Substitutions in a nanobody against an S1 motif domain-containing protein

The target is an S1 motif domain-containing protein.

Target sequence: MAREEIKGTGVDGNYWKPNQEGQEIEGKIIEFISGDYGEQMTIKTPDGNMIDLPAHSDLQDKQRFLKEGDYIYVTLEKLIPNSNPKYNDKKVYKVEREVEEQEKLDD

Starting nanobody, numbered sequentially along the chain: QVQLVESGGGLVQSGDSLRLSCTASGRIDSMFFMGWYRQAPGKRRELVADIIGHHGKEYADSVKGRFTISRDNTKDTVYLQMNSLKPEDTAVYYCNAFYRKDRKDYWGKGTQVTVSS

Computed backbone of the complex, before any changes:
């Protein structure tokens, strides 16, 4: 029997709150909702859990290209220090979407 | 409050077919997401197939080509046609639906499918 290291994902209740570079979540976009800090995505994880993603500007910029039903992988790629210590670090995300393979065109 | 009721499970032999049904009771709001999940003993629950709206059907790789999900909106029912069943398809199958209006996620109690070799 193999052993597998269990890593934290940044999930806290019904929210994904990543705080370490490399933390990742995946799932199917079920809807876009309005929160206190703007539009957010709600995803359904592979085992069926509903999780709200952050309302951070980098992610909001990228989610404009996504639609309900897309299966996505979101990784906290980088924490950028804020030059003004009054504000939080900026979080930069990598967002990937599964795409259906197109029917192949042979020769 | 909505309840989902699965039916159609059972004990079958490898190569057989089964059709699962899941019918919503209670409220009549349109379901946005409808899907089947399964859980075998000692394994995590996994997606089998789903429908989002009118355009999206998706299948787990392990069942693609063998299983077909369909929806009858007039009866608030989703079906899972399972062909060419294999022992590894043995699991409890759960119906799941998400109602956008109340943002509630509903699960059925599950129906057992057992496939003998």
């Amino acid at each position: 029997m193999a052993r597998e290291e269990i890593k934290g994902t940044g999930v806290d209740g019904n929210y994904w709150k990543p705080n370490q570079e490399g933390q990742e979540i995946e799932g199917k976009i079920i809807e876009f909702i309005s929160g206190d800090y703007g539009e957010q995505m709600t995803i359904k994880t592979p085992d069926g859990n509903m999780i709200d993603l952050p309302a951070h500007s980098d992610l909001q910029d990228k989610q404009r290209f996504l639609k309900e039903g897309d299966y996505i992988y979101v990784t906290l790629e980088k924490l950028i220090p804020n030059s003004n210590p009054k504000y939080n670090d900026k979080k930069v995300y990598k967002v990937e979407r599964e795409v259906e393979e197109q029917e192949k065109l042979d020769d | 409050q909505v309840q989902l009721v699965e039916s159609g499970g059972g004990l079958v032999q490898s190569g057989d077919s089964l059709r699962l049904s899941c019918t919503a009771s209670g409220r009549i709001d349109s379901m946005f997401f409808m899907g089947w999940y399964r859980q075998a003993p000692g394994k995590r629950r996994e997606l089998v197939a789903d429908i989002i709206g009118h355009h999206g059907k998706e299948y787990a790789d392990s069942v693609k080509g063998r299983f077909t999900i369909s929806r009858d909106n007039t009866k608030d029912t989703v079906y899972l046609q399972m062909n060419s069943l294999k022992p590894e398809d043995t699991a409890v199958y759960y119906c799941n639906a998400f109602y956008r209006k109340d943002r509630k996620d509903y699960w059925g109690k599950g129906t057992q499918v057992t496939v003998s070799s």

All structures and binding effects here are predicted by computation, and none is measured experimentally.

What does F33S+I52P, in the nanobody's CDR1 and CDR2 loops, do to binding?

Prediction: The variant is a far poorer predicted binder than the parent sequence, the best design so far. In the parent, F33 rests against target I30 and K44, and I52 against target K28. The variant has no reliable pose, but a small serine and a backbone-constraining proline plausibly remove much of that packing. Neither is kept.

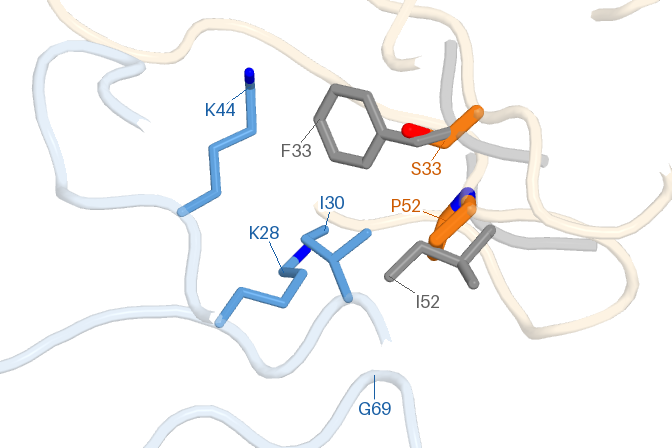
F33S+I52P is overlaid on the parent's pose near target K28, I30, K44 and G69, with old side chains gray, new ones orange and target residues blue. In every panel, a dashed line is a polar contact in that particular model; the text follows the consensus of the predictions, so the two can differ.

How does D50E+R100H, in CDR2 and CDR3, fare?

Prediction: This is a much poorer predicted binder, so the parent sequence stays. Binder D50 forms a salt bridge with target K28, and R100 another with target E68. Glutamate keeps the charge but reaches farther, while histidine is shorter than arginine and mostly neutral. Either bridge could suffer, though the new contacts are uncertain.

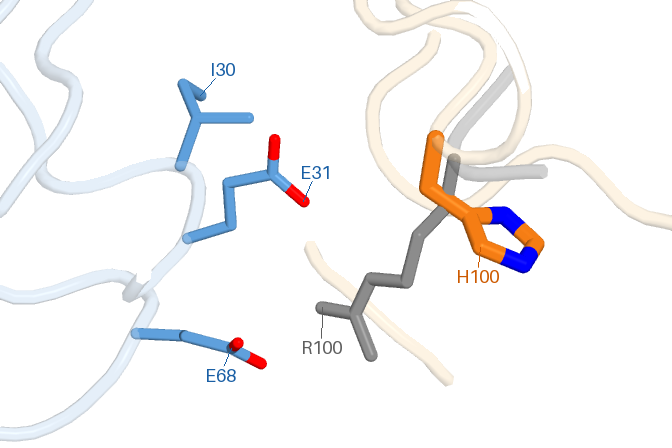
R100H is overlaid on the parent's pose beside target I30, E31 and E68.

What follows from F32Y+D105E, in CDR1 and CDR3?

Prediction: The result is a poorer predicted binder and is set aside. Binder F32 lies against target I30 and E68, while D105 pairs with target K44 and touches target M50. The variant cannot be placed with confidence, so whether the added hydroxyl or the longer acid fits badly remains open.

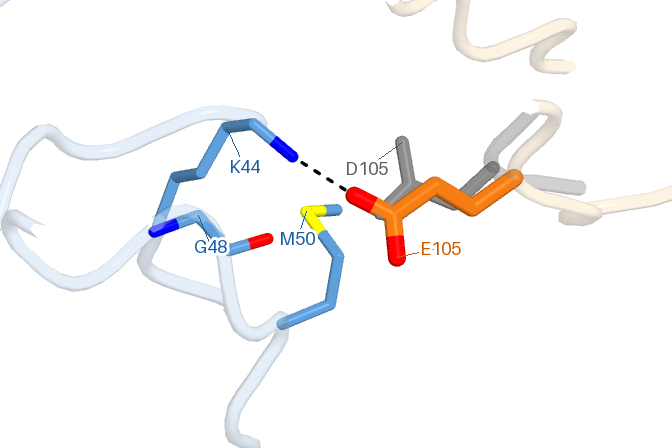
D105E is shown with target K44, G48 and M50.

How does F33W+R100S compare with the parent sequence?

Prediction: It is a far poorer predicted binder and is dropped. Serine cannot reproduce the salt bridge from binder R100 to target E68, and tryptophan may be too bulky where F33 meets target I30 and K44. Without a dependable pose, both explanations are inferences.

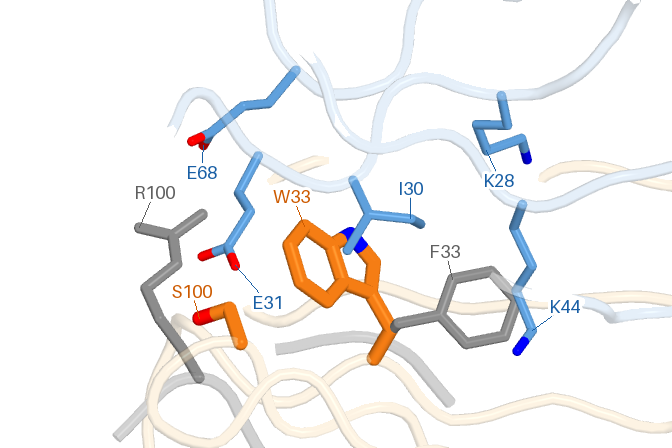
F33W+R100S is overlaid on the parent's pose near target K28, I30, E31, K44 and E68.

What happens with F98W+D105P, both in CDR3?

Prediction: The pair gives a poorer predicted binder, and the parent sequence stands. Binder F98 sits against target I30, E31 and M50, where a larger ring may be awkward. Proline removes the charge that D105 offers target K44 and may bend the loop. The new arrangement is unresolved.

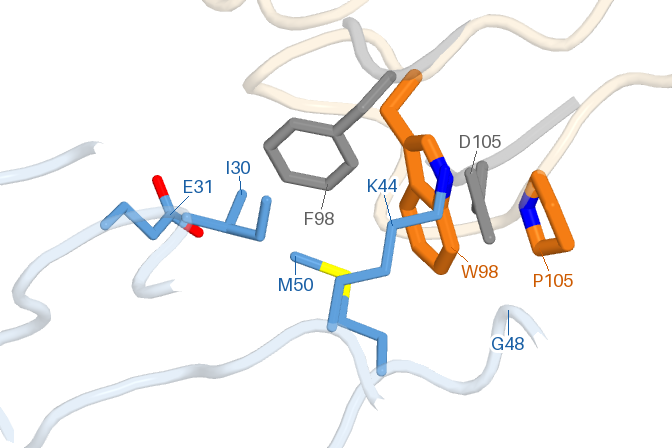
F98W+D105P is shown with target I30, E31, K44, G48 and M50.

What is the effect of D29S+F33E, both in CDR1?

Prediction: This variant is a much poorer predicted binder and is discarded. Binder D29 has no lasting contact with the target, whereas F33 covers target I30 and K44. A charge beside the nonpolar I30 is a plausible cause, but the pose is uncertain and an indirect effect of D29S cannot be excluded.

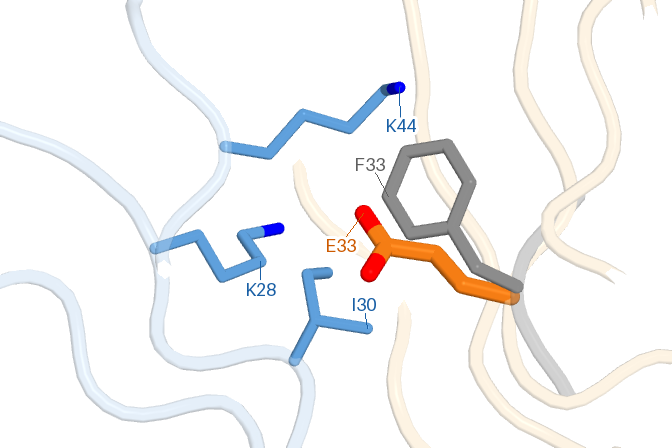
F33E is overlaid on the parent's pose beside target K28, I30 and K44.

How does the nanobody respond to F32M+F98D?

Prediction: It becomes a far poorer predicted binder, so neither substitution is retained. Both original rings touch target I30, with F32 also meeting target E68 and F98 meeting target E31 and M50. No trustworthy pose emerges. The pair probably loses packing, and the new aspartate may repel target E31.

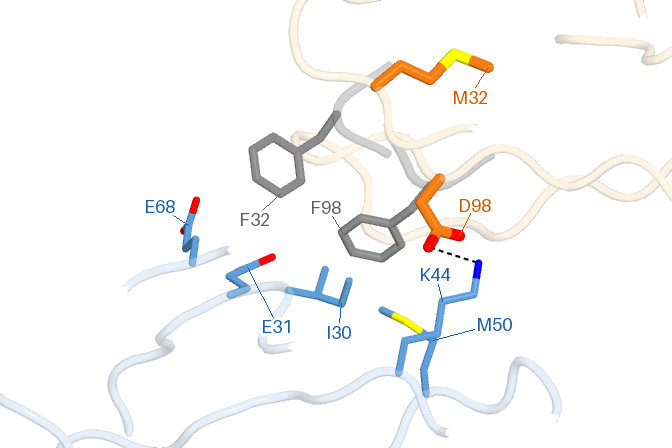
F32M+F98D is shown with target I30, E31, K44, M50 and E68.

What comes of E58S+R100S, in CDR2 and CDR3?

Prediction: A poorer predicted binder results, leaving the parent sequence in place. The parent has salt bridges from E58 to target K28 and from R100 to target E68, and neutral serine can form neither. The variant's contacts are unclear, and this pair alone cannot show which loss matters.

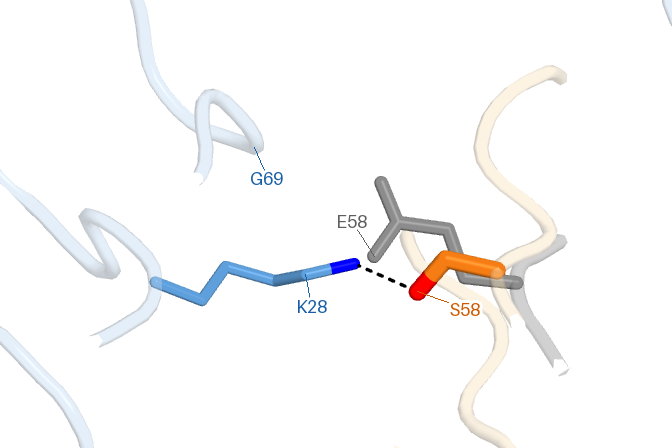
E58S is shown with target K28 and G69.

Where does F32I+E58Y leave the design?

Prediction: The variant is a much poorer predicted binder and is not kept. A branched side chain replaces the flat ring against target I30 and E68, and a bulky neutral ring replaces the acid paired with target K28. Shape or lost charge could be responsible, but there is no reliable pose to distinguish them.

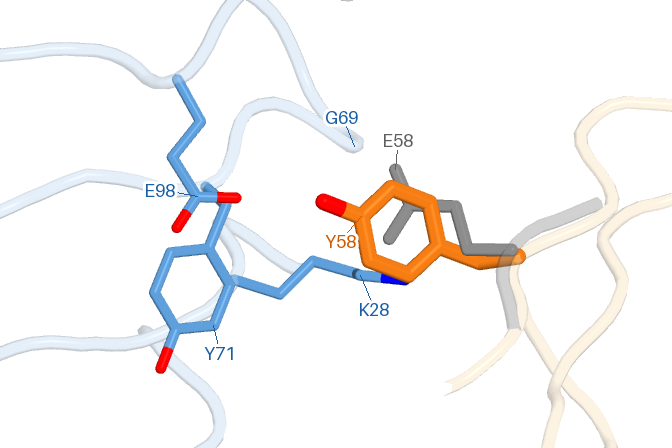
E58Y is overlaid on the parent's pose near target K28, G69, Y71 and E98.

What does F98Y+D105N do in CDR3?

Prediction: This is a better predicted binder, and it becomes the parent sequence. Binder Y98 preserves the packing against target I30, E31 and M50 and adds a hydrogen bond to E31. Binder N105 still touches target M50, but trades the salt bridge with target K44 for hydrogen bonds to K44 and the backbone of target G48. Unlike aspartate, asparagine can donate hydrogen bonds as well as accept them.

Elsewhere, binder R100 gains a hydrogen bond to the backbone of target I30, while binder F33 loses contact with I30. Adding polar contacts with little change in shape probably helps, although neither substitution can be credited alone.

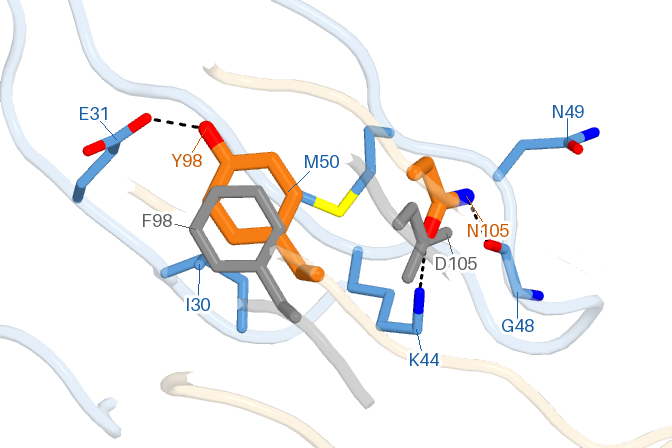
F98Y+D105N is shown with target I30, E31, K44, G48, N49 and M50.

How does F33N+R103N, in CDR1 and CDR3, fare?

Prediction: It is a far poorer predicted binder than the new parent sequence and is dropped. Binder R103 forms salt bridges with target E31 and D52, a hydrogen bond with target T42, and a packing contact with target I33. A short, neutral asparagine is unlikely to span that network. The ring of binder F33 against target K44 also goes, and the resulting pose is uncertain.

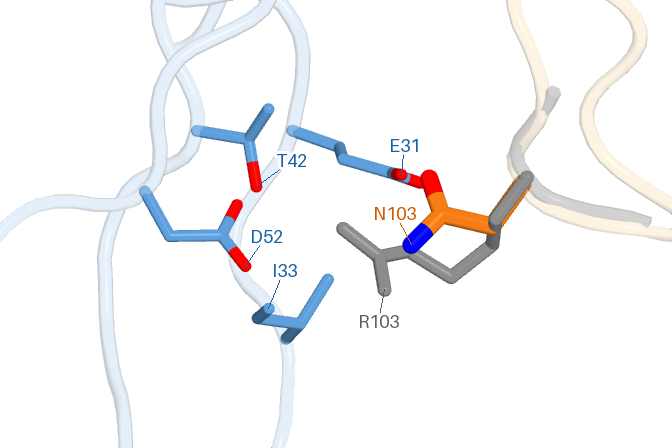
R103N is overlaid on the parent's pose beside target E31, I33, T42 and D52.

What about F33I+R103N?

Prediction: This too is a much poorer predicted binder, with no change to the parent sequence. Isoleucine keeps a nonpolar side chain where binder F33 meets target K44, yet the variant again lacks a dependable pose. Suspicion falls on the shared loss of R103 and its salt bridges, though both variants also remove an aromatic ring.

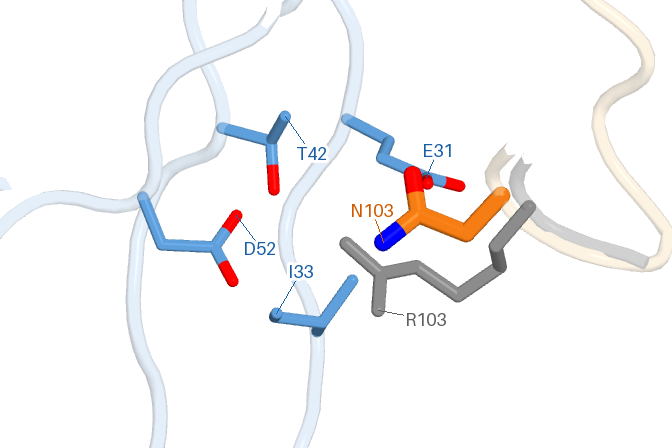
R103N in this variant is laid onto the parent's pose with target E31, I33, T42 and D52.

What happens with E58W+Y98I?

Prediction: The variant is a poorer predicted binder and is set aside. Tryptophan cannot supply the charge that binder E58 presents to target K28. Isoleucine lacks both the ring that Y98 lays against target I30, E31 and M50 and the hydroxyl suited to bonding with E31. Either loss may count, since the new contacts cannot be assigned.

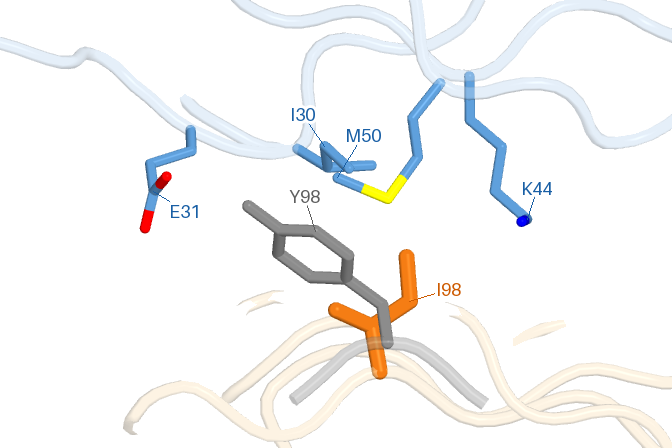
Y98I is shown with target I30, E31, K44 and M50.

How does E58M+R103K compare?

Prediction: The pair makes a far poorer predicted binder, so the parent sequence remains. Methionine gives up the salt bridge to target K28. Lysine stays positive but lacks arginine's broad, flat set of hydrogen bond donors, which may be needed to engage target E31, T42 and D52 together. The pose is too uncertain to confirm this.

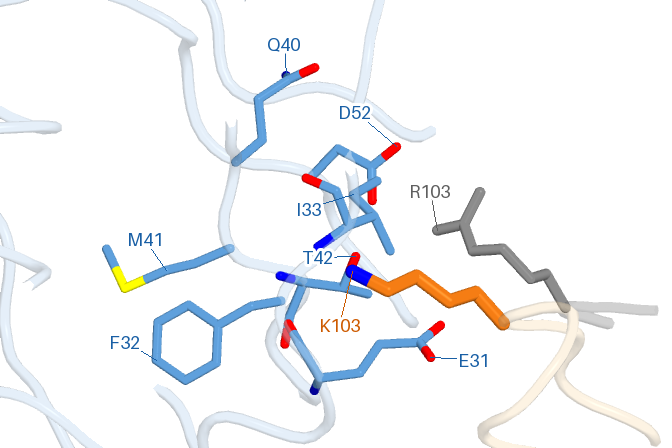
R103K is overlaid on the parent's pose among target residues including E31, I33, T42 and D52.

What is the effect of F33Y+E58S?

Prediction: The result is a better predicted binder, and both substitutions join the parent sequence. Where binder F33 touches only target K44, Y33 reaches target I30 as well. Binder S58 replaces the salt bridge to target K28 with a hydrogen bond, so a charge at this position appears dispensable.

Meanwhile, binder R100 exchanges its hydrogen bond to the backbone of target I30 for a salt bridge with target E31, and framework Y37 loses contact with target K44. The gain cannot be divided between the substitutions, but it suggests that R100S is the more damaging part of E58S+R100S.

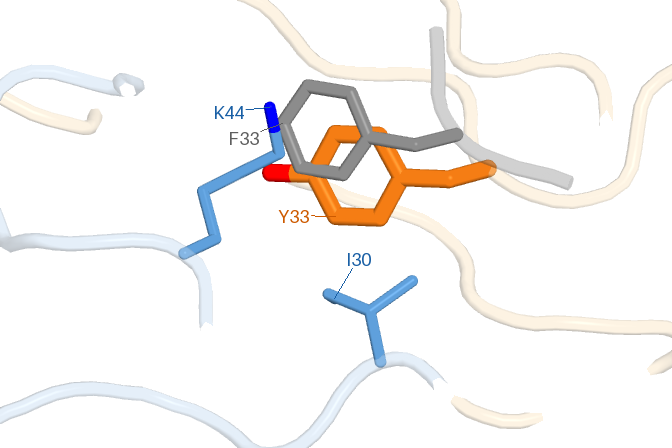
F33Y is shown with target I30 and K44.

What follows from F32K+I52F, in CDR1 and CDR2?

Prediction: This variant is a better predicted binder and takes over as the parent sequence. In place of the packing of F32 against target I30 and E68, binder K32 forms a salt bridge with E68. Binder position 52 shifts from target K28 to target I30, E68 and G69. Framework L47 also gains a hydrogen bond between its backbone and that of target P46. The substitutions may be complementary, with the new ring covering the surface that the old ring vacates.

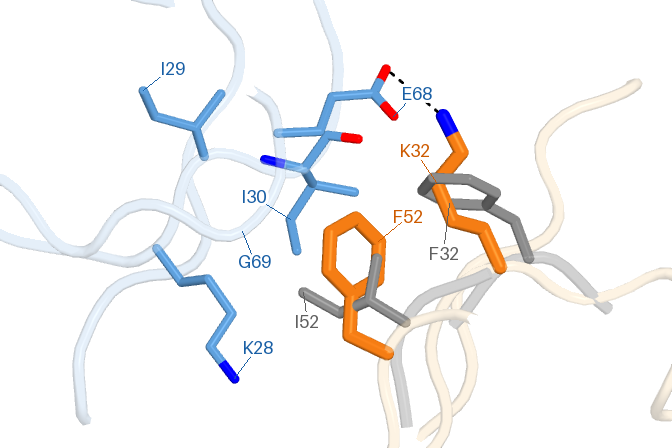
F32K+I52F is shown with target K28, I29, I30, E68 and G69.

What does H54S+H55G do in CDR2?

Prediction: It yields a far poorer predicted binder and is not retained. Binder H54 has no persistent target contact, H55 only grazes target L105, and neither replacement holds a contact. Binder K32 gains packing against target I30 and binder F52 against target K28, while the backbone bond from L47 to target P46 disappears. These small shifts do not explain so large a decline, though glycine might loosen the loop.

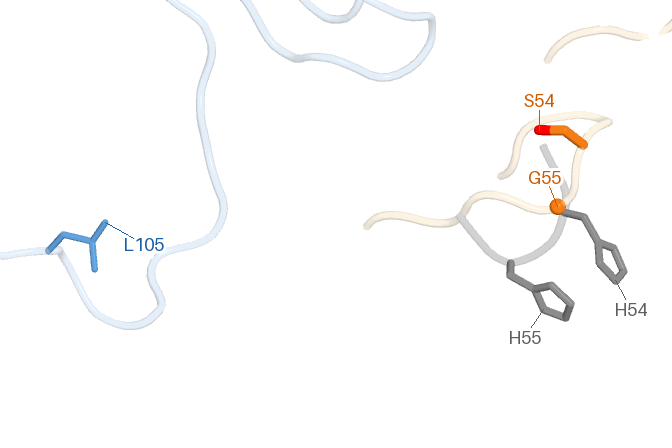
H54S+H55G is shown with target L105.

The best design overall carries F32K+F33Y+I52F+E58S+F98Y+D105N. It is a far better predicted binder than the starting nanobody, and its interface is modelled with moderate confidence.

Final sequence: QVQLVESGGGLVQSGDSLRLSCTASGRIDSMKYMGWYRQAPGKRRELVADIFGHHGKSYADSVKGRFTISRDNTKDTVYLQMNSLKPEDTAVYYCNAYYRKDRKNYWGKGTQVTVSS

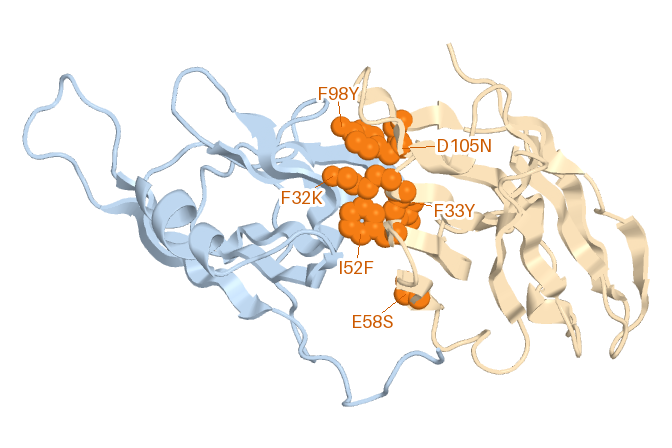
The whole final complex shows the target in pale blue and the binder in pale orange, with side chains that differ from the start as orange spheres.

Against this target, the predictions favor aromatic rings around target I30, supplied by binder Y33, F52 and Y98, with Y98 also hydrogen bonding to target E31. They favor positive side chains facing the nearby acids: binder K32 for target E68, R100 for target E31 and E68, and R103 for target E31 and D52.

The target's lysines accept neutral polar partners as well as acids. Target K28 is held by binder D50 and S58, and target K44 by binder N96 and N105. The nanobody's framework residues Y37, R45, L47 and W107 complete the interface along target P46 to N49.

The predictions disfavor variants that replace R100 or R103, even with lysine at 103, that put a nonaromatic residue or tryptophan at binder position 33 or 98, that introduce proline at 52 or 105, or that carry H54S+H55G. Replacing binder F32 is favored only in the combination of lysine with F52. Because every variant changes a pair of residues, these preferences apply most securely to the combinations tested.